Substitutions in a minibinder modelled against an FMN-dependent NADH:quinone oxidoreductase

The binder covered an exposed strand edge, a neighbouring helix and the adjoining loops of an FMN-dependent NADH:quinone oxidoreductase from Bacteroidota. This surface was hydrophobic between strand and helix, with charged side chains around the rim. All structures were computer models, and effects on binding were predicted from them rather than measured.

Target sequence: MKNILHIISSARGEKSYSNQLSSAILEKLLQKGNINKITLRNLVKDAPPYADEVSIHEFYKHPELYDEQSGQLLSYANLIVDEVREADIIVIGTPVFNLGISTPLKAWLDQLIRVGITYVFDEQWNRVGQLKGKKVYLAVASGGRSAEGSPDYISAYLADVFRSYAGITDVETYRIEGTMENGFTADYESILKDFNSVNEML

Starting sequence of the 83-residue binder: GKTIEIIFRLNGEVITLTFNPPESLVKLIEEIQRRPGPDGIVTPDGVLTPDELEAELEKLEDDMARMIALAVVKYLKRLIDAQ

Modelled complex:
């Protein structure tokens, strides 16, 4: 039985292409069966707190030093870490804004990534991620189209964060591009045409 | 924020959907739960047929939670039809 964490970060709700694509991935996962729980985390409707000076200090504090104030300051961070720990599969939708991920998704990442929780340092000061055995699907929507052979900075950035700071190395990206073009229509079956063959072993 | 769990139970299959609703949806759920009698009591974790549950889920104001909940019901209905 698999637990799914579905993270959405677009304010446009059901009209959002990234929300639609991430939901289409979820439907493919449902079709494969063996699903126990789906947790929907809407980063627009339940926004992560900003990483301010006080909360950043708590993120770098050893967990053994946590006090009662730490529990209040870290309540959101602890909640989302527990959601990620429980999940076997994480599906993340984000629009592309200014060549980057959405602001709410960045804020969620800042709350998730914590020393002593999602990663530790080994004796050589290398990061060792603590959240192994998870699969991430990225659903990325952009108004424009990438040139052939252009780097996918969004996917590379997120894959590096998950690998380096969480130990999650299994990241698979699906993209919907050109959404601002006249006459654009979405074809999620075409985008996901190889999903079943790529994910046979789920 | 408050968390809502919807437990779908059908023919030995169990799926749980959890989400944080907007404040307006929380107030609506609490208002419905205060109405005594068979006409006015609707709970998220009640045991409903797939068609009854689908009709209640269409009333959800959270469009993403509604869409995902309906996708779960569609899957469970397909499992029944396959038996």
């Amino acid at each position: 039985m698999k637990n799914i964490l579905h993270i959405i970060s677009s304010a446009r709700g059901e009209k959002s292409y990234s929300n639609q694509l991430s939901s289409a991935i979820l439907e493919k996962l449902l079709q494969k069966g063996n699903i126990n729980k789906i947790t929907l985390r809407n980063l627009v409707k339940d926004a992560p707190p900003y990483a301010d000076e006080v909360s950043i200090h708590e993120f770098y504090k050893h967990p053994e030093l946590y006090d009662e104030q730490s529990g209040q300051l870290l309540s959101y961070a602890n909640l989302i870490v527990d959601e990620v720990r429980e999940a076997d599969i994480i599906v993340i939708g984000t629009p592309v804004f200014n060549l980057g991920i959405s602001t709410p998704l960045k804020a969620w990442l800042d709350q998730l990534i914590r020393v002593g929780i999602t990663y530790v340092f080994d004796e050589q000061w290398n990061r060792v991620g603590q959240l192994k055995g998870k699969k991430v699907y990225l659903a990325v929507a952009s108004g424009g189209r990438s040139a052939e052979g252009s780097p996918d900075y969004i996917s590379a950035y997120l894959a590096d964060v998950f690998r380096s700071y969480a130990g999650i190395t299994d990241v698979e990206t699906y993209r919907i591009e050109g959404t601002m073009e006249n006459g654009f229509t979405a074809d999620y079956e075409s985008i996901l045409k190889d999903f079943n063959s790529v994910n046979e072993m789920l | 924020g408050k968390t809502i769990e919807i437990i779908f139970r059908l023919n030995g299959e169990v799926i749980t959907l959890t989400f944080n609703p907007p404040e307006s949806l929380v107030k609506l759920i609490e208002e419905i739960q205060r109405r005594p009698g068979p006409d006015g009591i609707v709970t998220p974790d009640g045991v409903l047929t797939p068609d009854e549950l689908e009709a209640e889920l269409e009333k959800l104001e959270d469009d993403m939670a509604r869409m995902i909940a309906l996708a779960v019901v569609k899957y469970l209905k397909r499992l029944i039809d396959a038996q």

In the starting model, binder T16 and T18, on the second strand, formed backbone hydrogen bonds with target N36, I38 and L40. The binder's third helix lay alongside, placing M64, I68, V72 and Y75 against a stretch that included target I8, L26 and L30. Each variant was made from, and compared with, the best design up to that point, called the template. Substitutions always refer to the binder.

Versus the starting design, T18V/A71I was predicted to bind better. Binder V18 kept the backbone bonds to target I38 and L40 and added side-chain contact with target K37 and T39. On the third helix, A71 had only grazed the target, whereas I71 rested against target S23 and E27. Binder N20, D63 and K74 gained polar links to target D46, K45 and E27, respectively, although binder I68 lost contact with target L40. Either substitution may have filled out the interface, and the pair became the template.

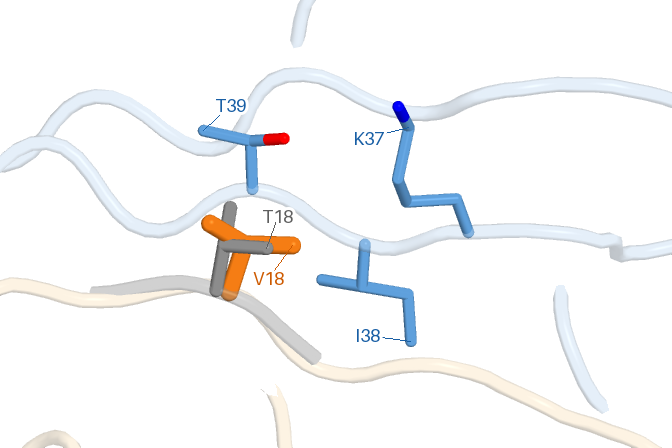
T18V beside target K37, I38 and T39, with the old side chain in gray, the new one in orange and target residues in blue. In every panel, a dashed line is a polar contact in that particular model; some don't hold up in repeat predictions, and the text doesn't count them.

Once F19R/I68P was introduced, the binder was expected to hold the target far more loosely. No reliable bound arrangement emerged. Binder F19 had skimmed target L40, and I68 had lain against target H6 and L26. Proline probably distorted the third helix, while arginine brought charge near a hydrophobic patch. The template was retained.

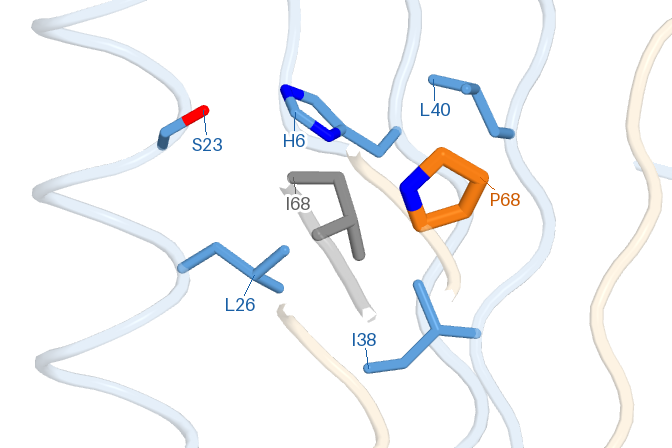
I68P with target H6, S23, L26, I38 and L40.

With D62S/A65G in place, predicted binding was much weaker. The models could not position this variant with confidence. Serine removed the charge through which binder loop residue D62 had paired with target K45. Glycine, replacing an alanine at the fringe of target L40, may also have loosened the start of the third helix.

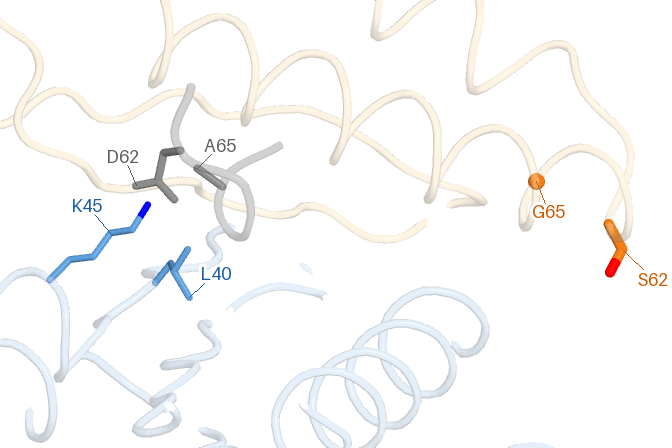
D62S/A65G laid onto the template's pose, with target L40 and K45.

The computed effect of M64F/V72L was a large reduction in binding. The variant's placement was uncertain. Binder M64 had fitted among target I8, G13, E14 and N19, where a rigid ring may have been harder to accommodate than flexible methionine. Binder V72 had made only slight contact with target L30 and I38, and its contribution was not isolated.

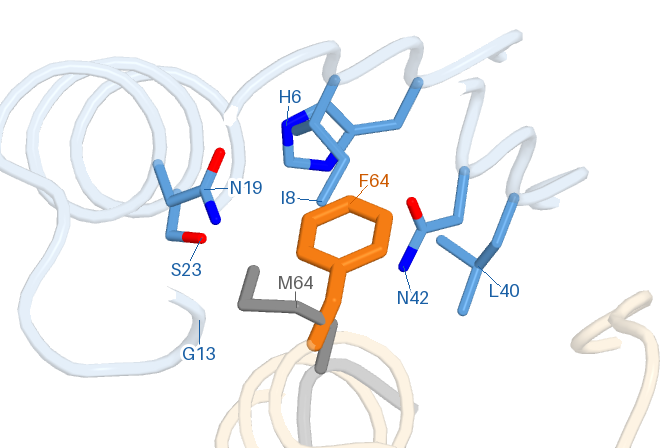
M64F among target H6, I8, G13, N19, S23, L40 and N42.

The next change was N20Q/Y75T/R78L, and the predicted outcome was a decline. Binder N20, in the loop after the second strand, had hydrogen-bonded to target D46, but the longer glutamine merely brushed target R41 and D46. Late in the third helix, T75 still met target L30 and Q31, while L78 lost arginine's light contact with target E27 and Q31. Binder D62 gained contact with target K45, but the polar losses plausibly mattered more, and the variant was set aside.

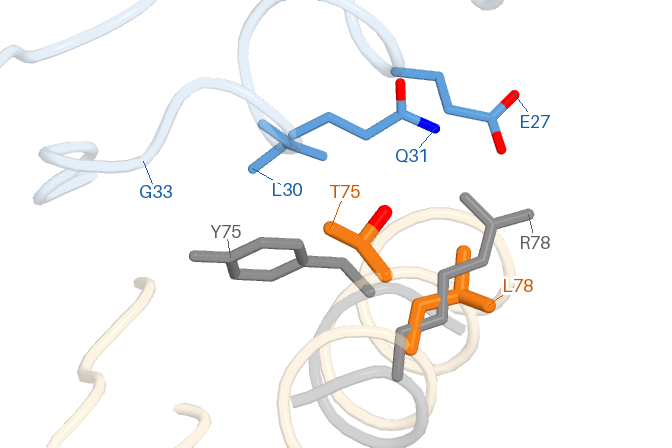
Y75T/R78L near target E27, L30, Q31 and G33.

Relative to the template, D63M/K74Q was modelled as binding far worse. It yielded no dependable complex. Binder D63 had sat against target G13 and E14, hydrogen-bonding to the E14 backbone and forming a salt bridge with target K45, despite the like charge of E14 nearby. Binder K74 had paired with target E27. Neutralizing both probably removed useful attraction at separate points on the helix.

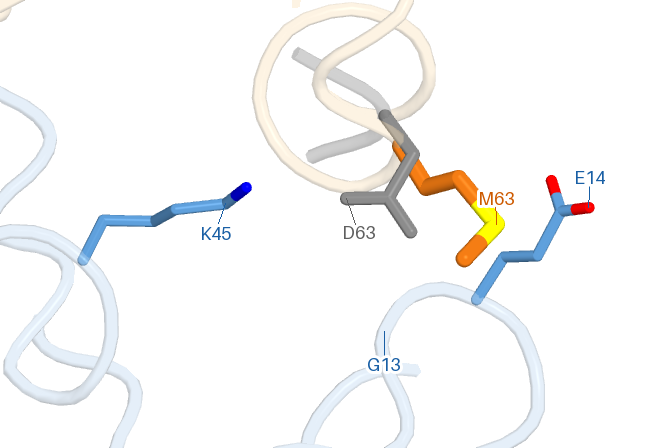
D63M beside target G13, E14 and K45.

On adoption of V18P/I71A, the predicted hold on the target became much looser. The binding geometry was left unresolved. Proline lacks the amide hydrogen used in strand pairing, so it probably disrupted the bonds from binder position 18 to target I38 and L40. Alanine also removed the bulk that had reached target S23 and E27. The template kept V18 and I71.

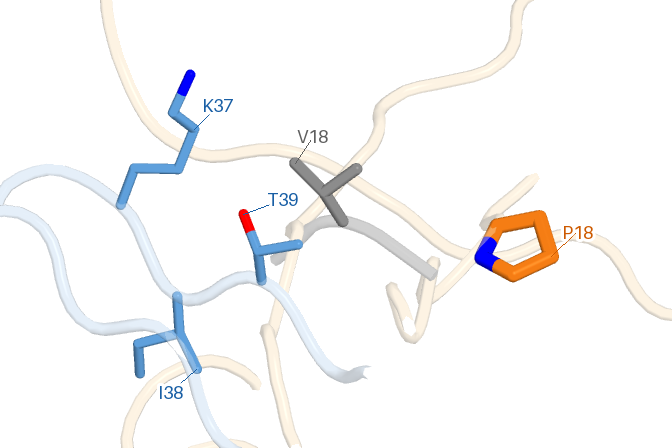
V18P laid onto the template's pose, with target K37, I38 and T39.

Carrying V14I/L17Y, the binder was expected to bind less well. Both positions lay on its second strand. I14 lost valine's marginal contact with target I35 and N36, and Y17 only grazed target I38, against which leucine had nestled. The backbone bond from binder V18 to target L40 disappeared, as did the links from binder N20 to target D46 and binder D63 to target K45, though binder D62 gained contact with that lysine. The larger side chains may have nudged the strand out of place, and neither was kept.

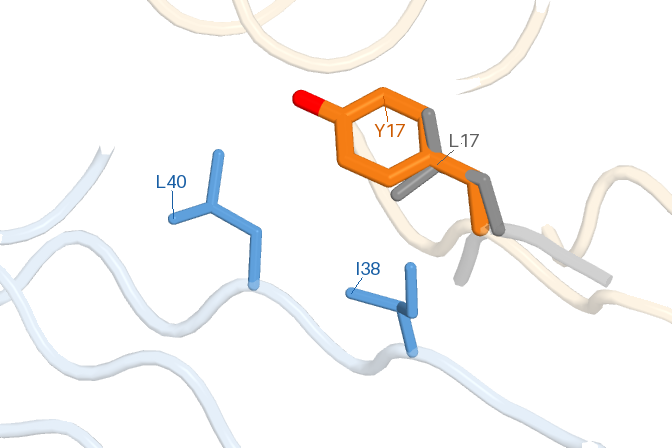
L17Y next to target I38 and L40.

N20S/M67F/L76F reduced predicted binding. The short serine made no lasting target contact, giving up the hydrogen bond to target D46. On the third helix, F67 met target S23 where methionine had met target E14, and position 76 stayed clear of the target. Binder I15 gained contact with target I35, but this apparently did not offset the losses, and the template stood.

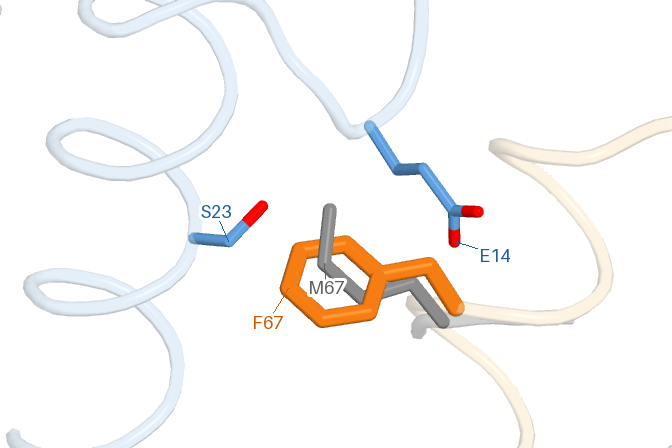
M67F with target E14 and S23.

For N20Q/M64Y, the computed outcome was a steep decline. No trustworthy bound model resulted. As with phenylalanine, a ring at binder position 64 may have crowded the space beside target I8, G13 and N19. Glutamine at position 20 had also appeared in an earlier, weaker variant, so responsibility could not be assigned to tyrosine alone.

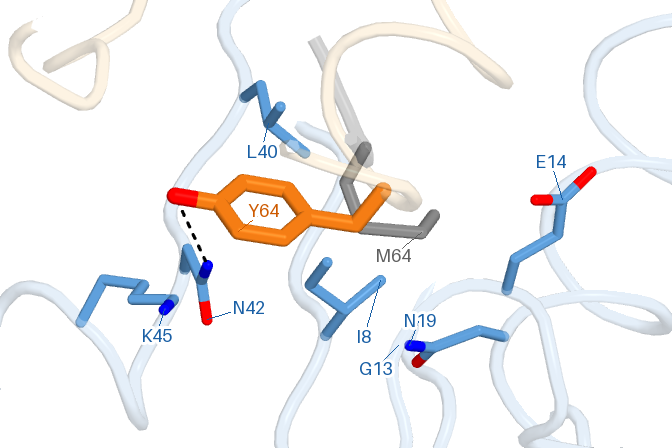
M64Y among target I8, G13, E14, N19, L40, N42 and K45.

Against the template, I71W/R78Q was predicted to bind far less tightly. Its position on the target was poorly defined. Tryptophan was possibly too large for the helix-to-helix contact that binder I71 had made with target S23 and E27, while glutamine removed a positive charge near target E27 and Q31.

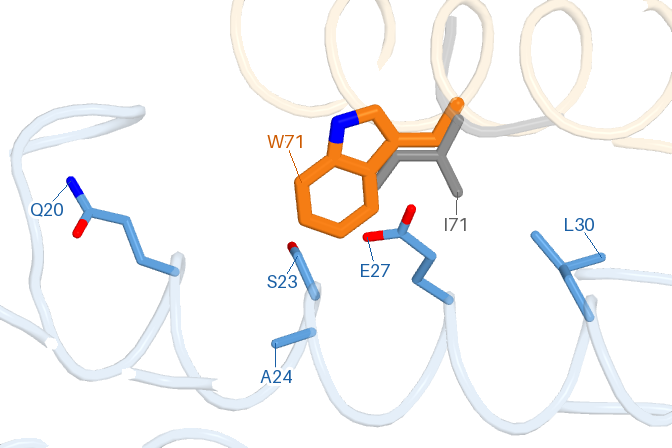
I71W facing target Q20, S23, A24, E27 and L30.

After L17S/V72F was introduced, modelled binding weakened sharply. The variant did not dock convincingly. Small, polar serine could not supply the hydrophobic cover that binder L17 had given target I38, which offered a likely explanation. Phenylalanine added bulk near target L30 and I38, but its own effect could not be separated.

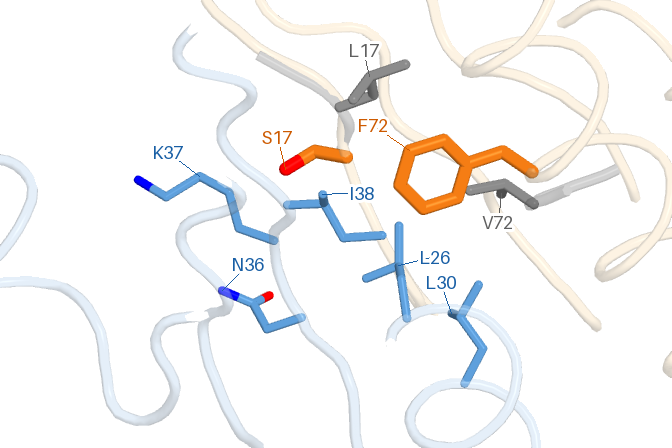
L17S/V72F laid onto the template's pose, with target L26, L30, N36, K37 and I38.

With V18A/D62N/Y75K, the binder was expected to bind much more poorly. The complex could not be modelled reliably. Alanine shortened the side chain lying on target K37 and T39, asparagine removed the charge facing target K45, and lysine replaced the ring on target L30 and Q31. Any of these could have contributed.

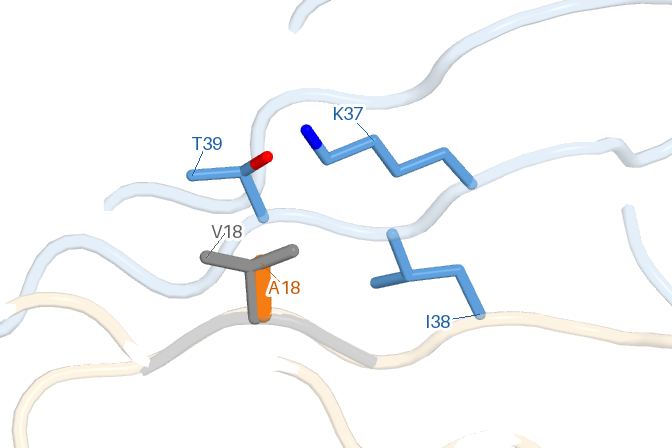
V18A beside target K37, I38 and T39.

The predicted effect of N20D/D63Y/Y75F was a large loss of binding. Again, no well-defined arrangement was found. Aspartate at binder position 20 could have repelled target D46, and tyrosine at 63 replaced a compact carboxylate beside target G13, E14 and K45. Phenylalanine at 75 kept the ring but lacked the hydroxyl. The template remained T18V/A71I.

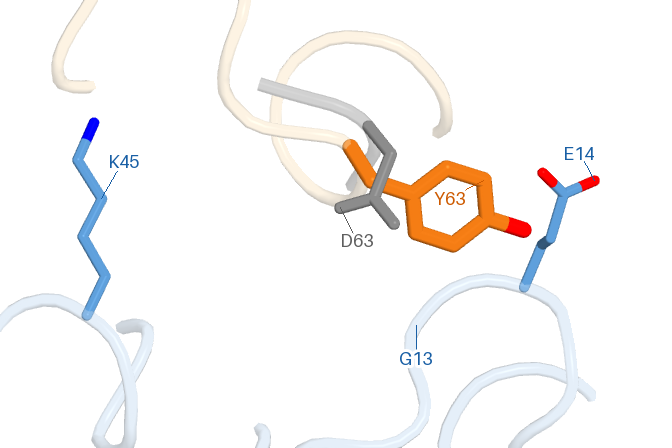
D63Y beside target G13, E14 and K45.

V47P/M67R was made next, and the computed outcome was an improvement. Binder loop position 47 had no persistent target contact with either residue. M67 had rested on target E14, whereas R67 only lightly touched target E14, Q20 and S23, so direct contacts explained little. A positive charge near the glutamate, or a stiffer loop, may have helped. Both substitutions entered the template.

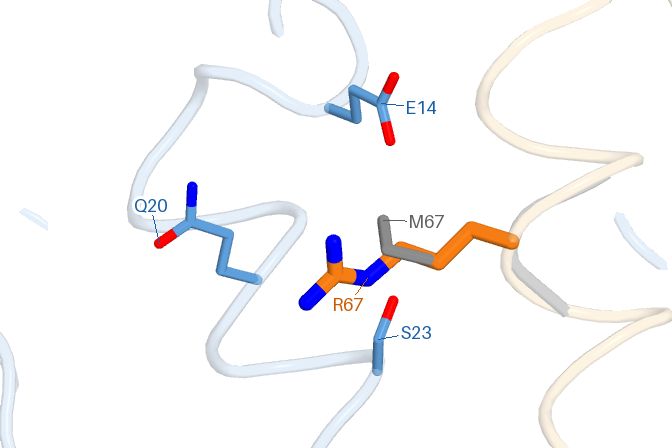
M67R near target E14, Q20 and S23.

Compared with this template, N20S/R78D/D81E was predicted to bind far worse. Serine again lost the hydrogen bond to target D46. D78 gave up arginine's slight contact with target E27 and Q31, and its reversed charge may have been unfavourable near that glutamate. Binder position 81 stayed off the interface. None of these was carried forward.

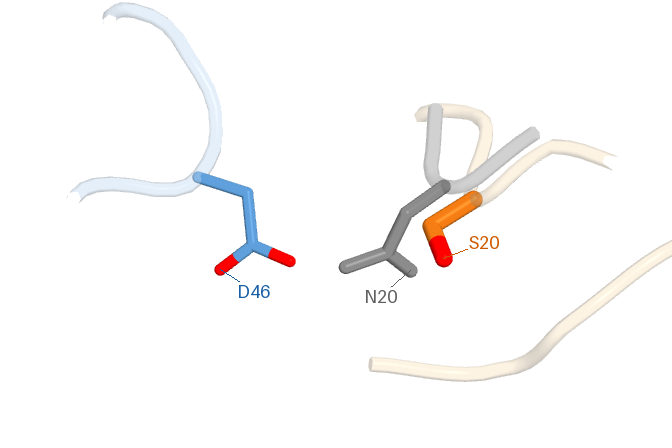
N20S with target D46.

Once F8V/E13Q/L25D was incorporated, the binder was expected to hold the target more tightly. These positions, on its first strand, second strand and first helix, made no sustained target contact before or after. Binder I15 newly met target I38, hinting at a shift within the fold, but the contacts did not establish a cause. All three joined the template.

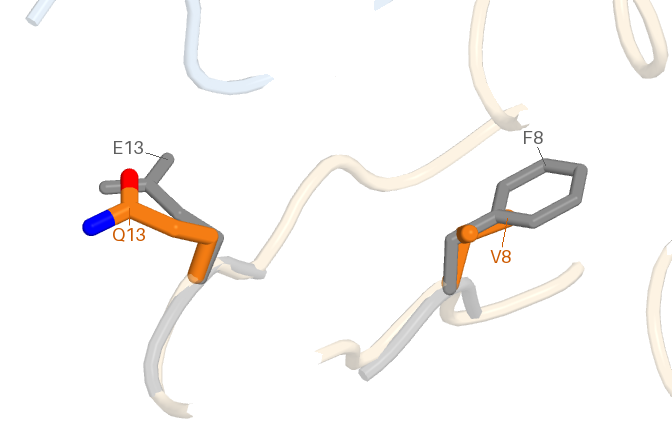
F8V/E13Q, with no target residue close enough to be drawn.

With T16L/V72F in place, predicted binding was stronger. Like threonine, binder L16 bonded through its backbone to target N36 and I38 and lay against target K37. F72 grazed only target I38. Around them, binder I68 regained target L40, I71 reached target L26, and I15 moved from target I38 to N36, while the salt bridge from binder D63 to target K45 and a hydrogen bond from binder Y75 to the target L30 backbone were lost. Closer hydrophobic packing may have outweighed these losses, and the pair was kept. The tolerance of F72 here pointed to L17S as the likelier liability earlier, although the templates differed.

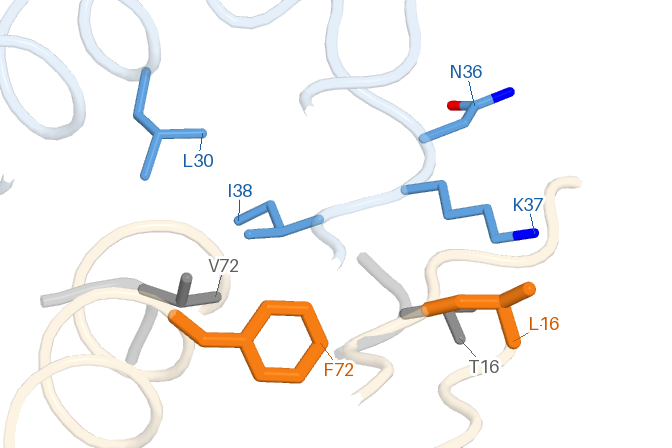
T16L/V72F with target L30, N36, K37 and I38.

This design, F8V/E13Q/T16L/T18V/L25D/V47P/M67R/A71I/V72F, was the best overall. It was predicted to bind far better than the start, with a confidently modelled interface.

Final sequence: GKTIEIIVRLNGQVILLVFNPPESDVKLIEEIQRRPGPDGIVTPDGPLTPDELEAELEKLEDDMARRIALIFVKYLKRLIDAQ

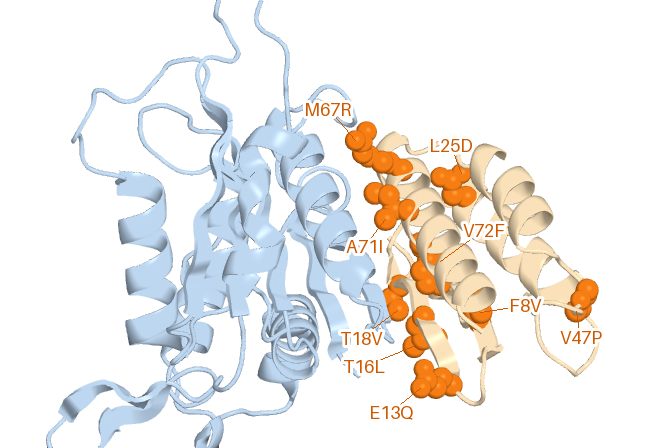
The final complex, with the target in pale blue, the binder in pale orange and side chains that differ from the start as orange spheres.

Taken together, the predictions favoured a binder strand paired with target N36, I38 and L40 through positions 16 and 18, carrying leucine and valine there and leucine at 17 against target I38. On the binder helix, they favoured flexible M64 beside target I8 and N19, and aliphatic I68 and I71 over target L26. In the final model, binder Y75 covered target L30 and hydrogen-bonded to the backbone of target G33 and I35.

At the rim, the final model favoured complementary charges: binder D62 with target K45, binder R66 and R67 with target E14, and binder K74 with target E27. Binder D63 bonded to the target E14 backbone, N20 to target R41, and R78 to the backbone of target L30 and Q31. Because substitutions were always combined, individual preferences remained inferences. The predictions nevertheless argued against proline in the paired strand or contacting helix, aromatic residues at 64, tryptophan at 71, serine or tyrosine at 17, and replacement of N20, D62, D63, Y75 or R78.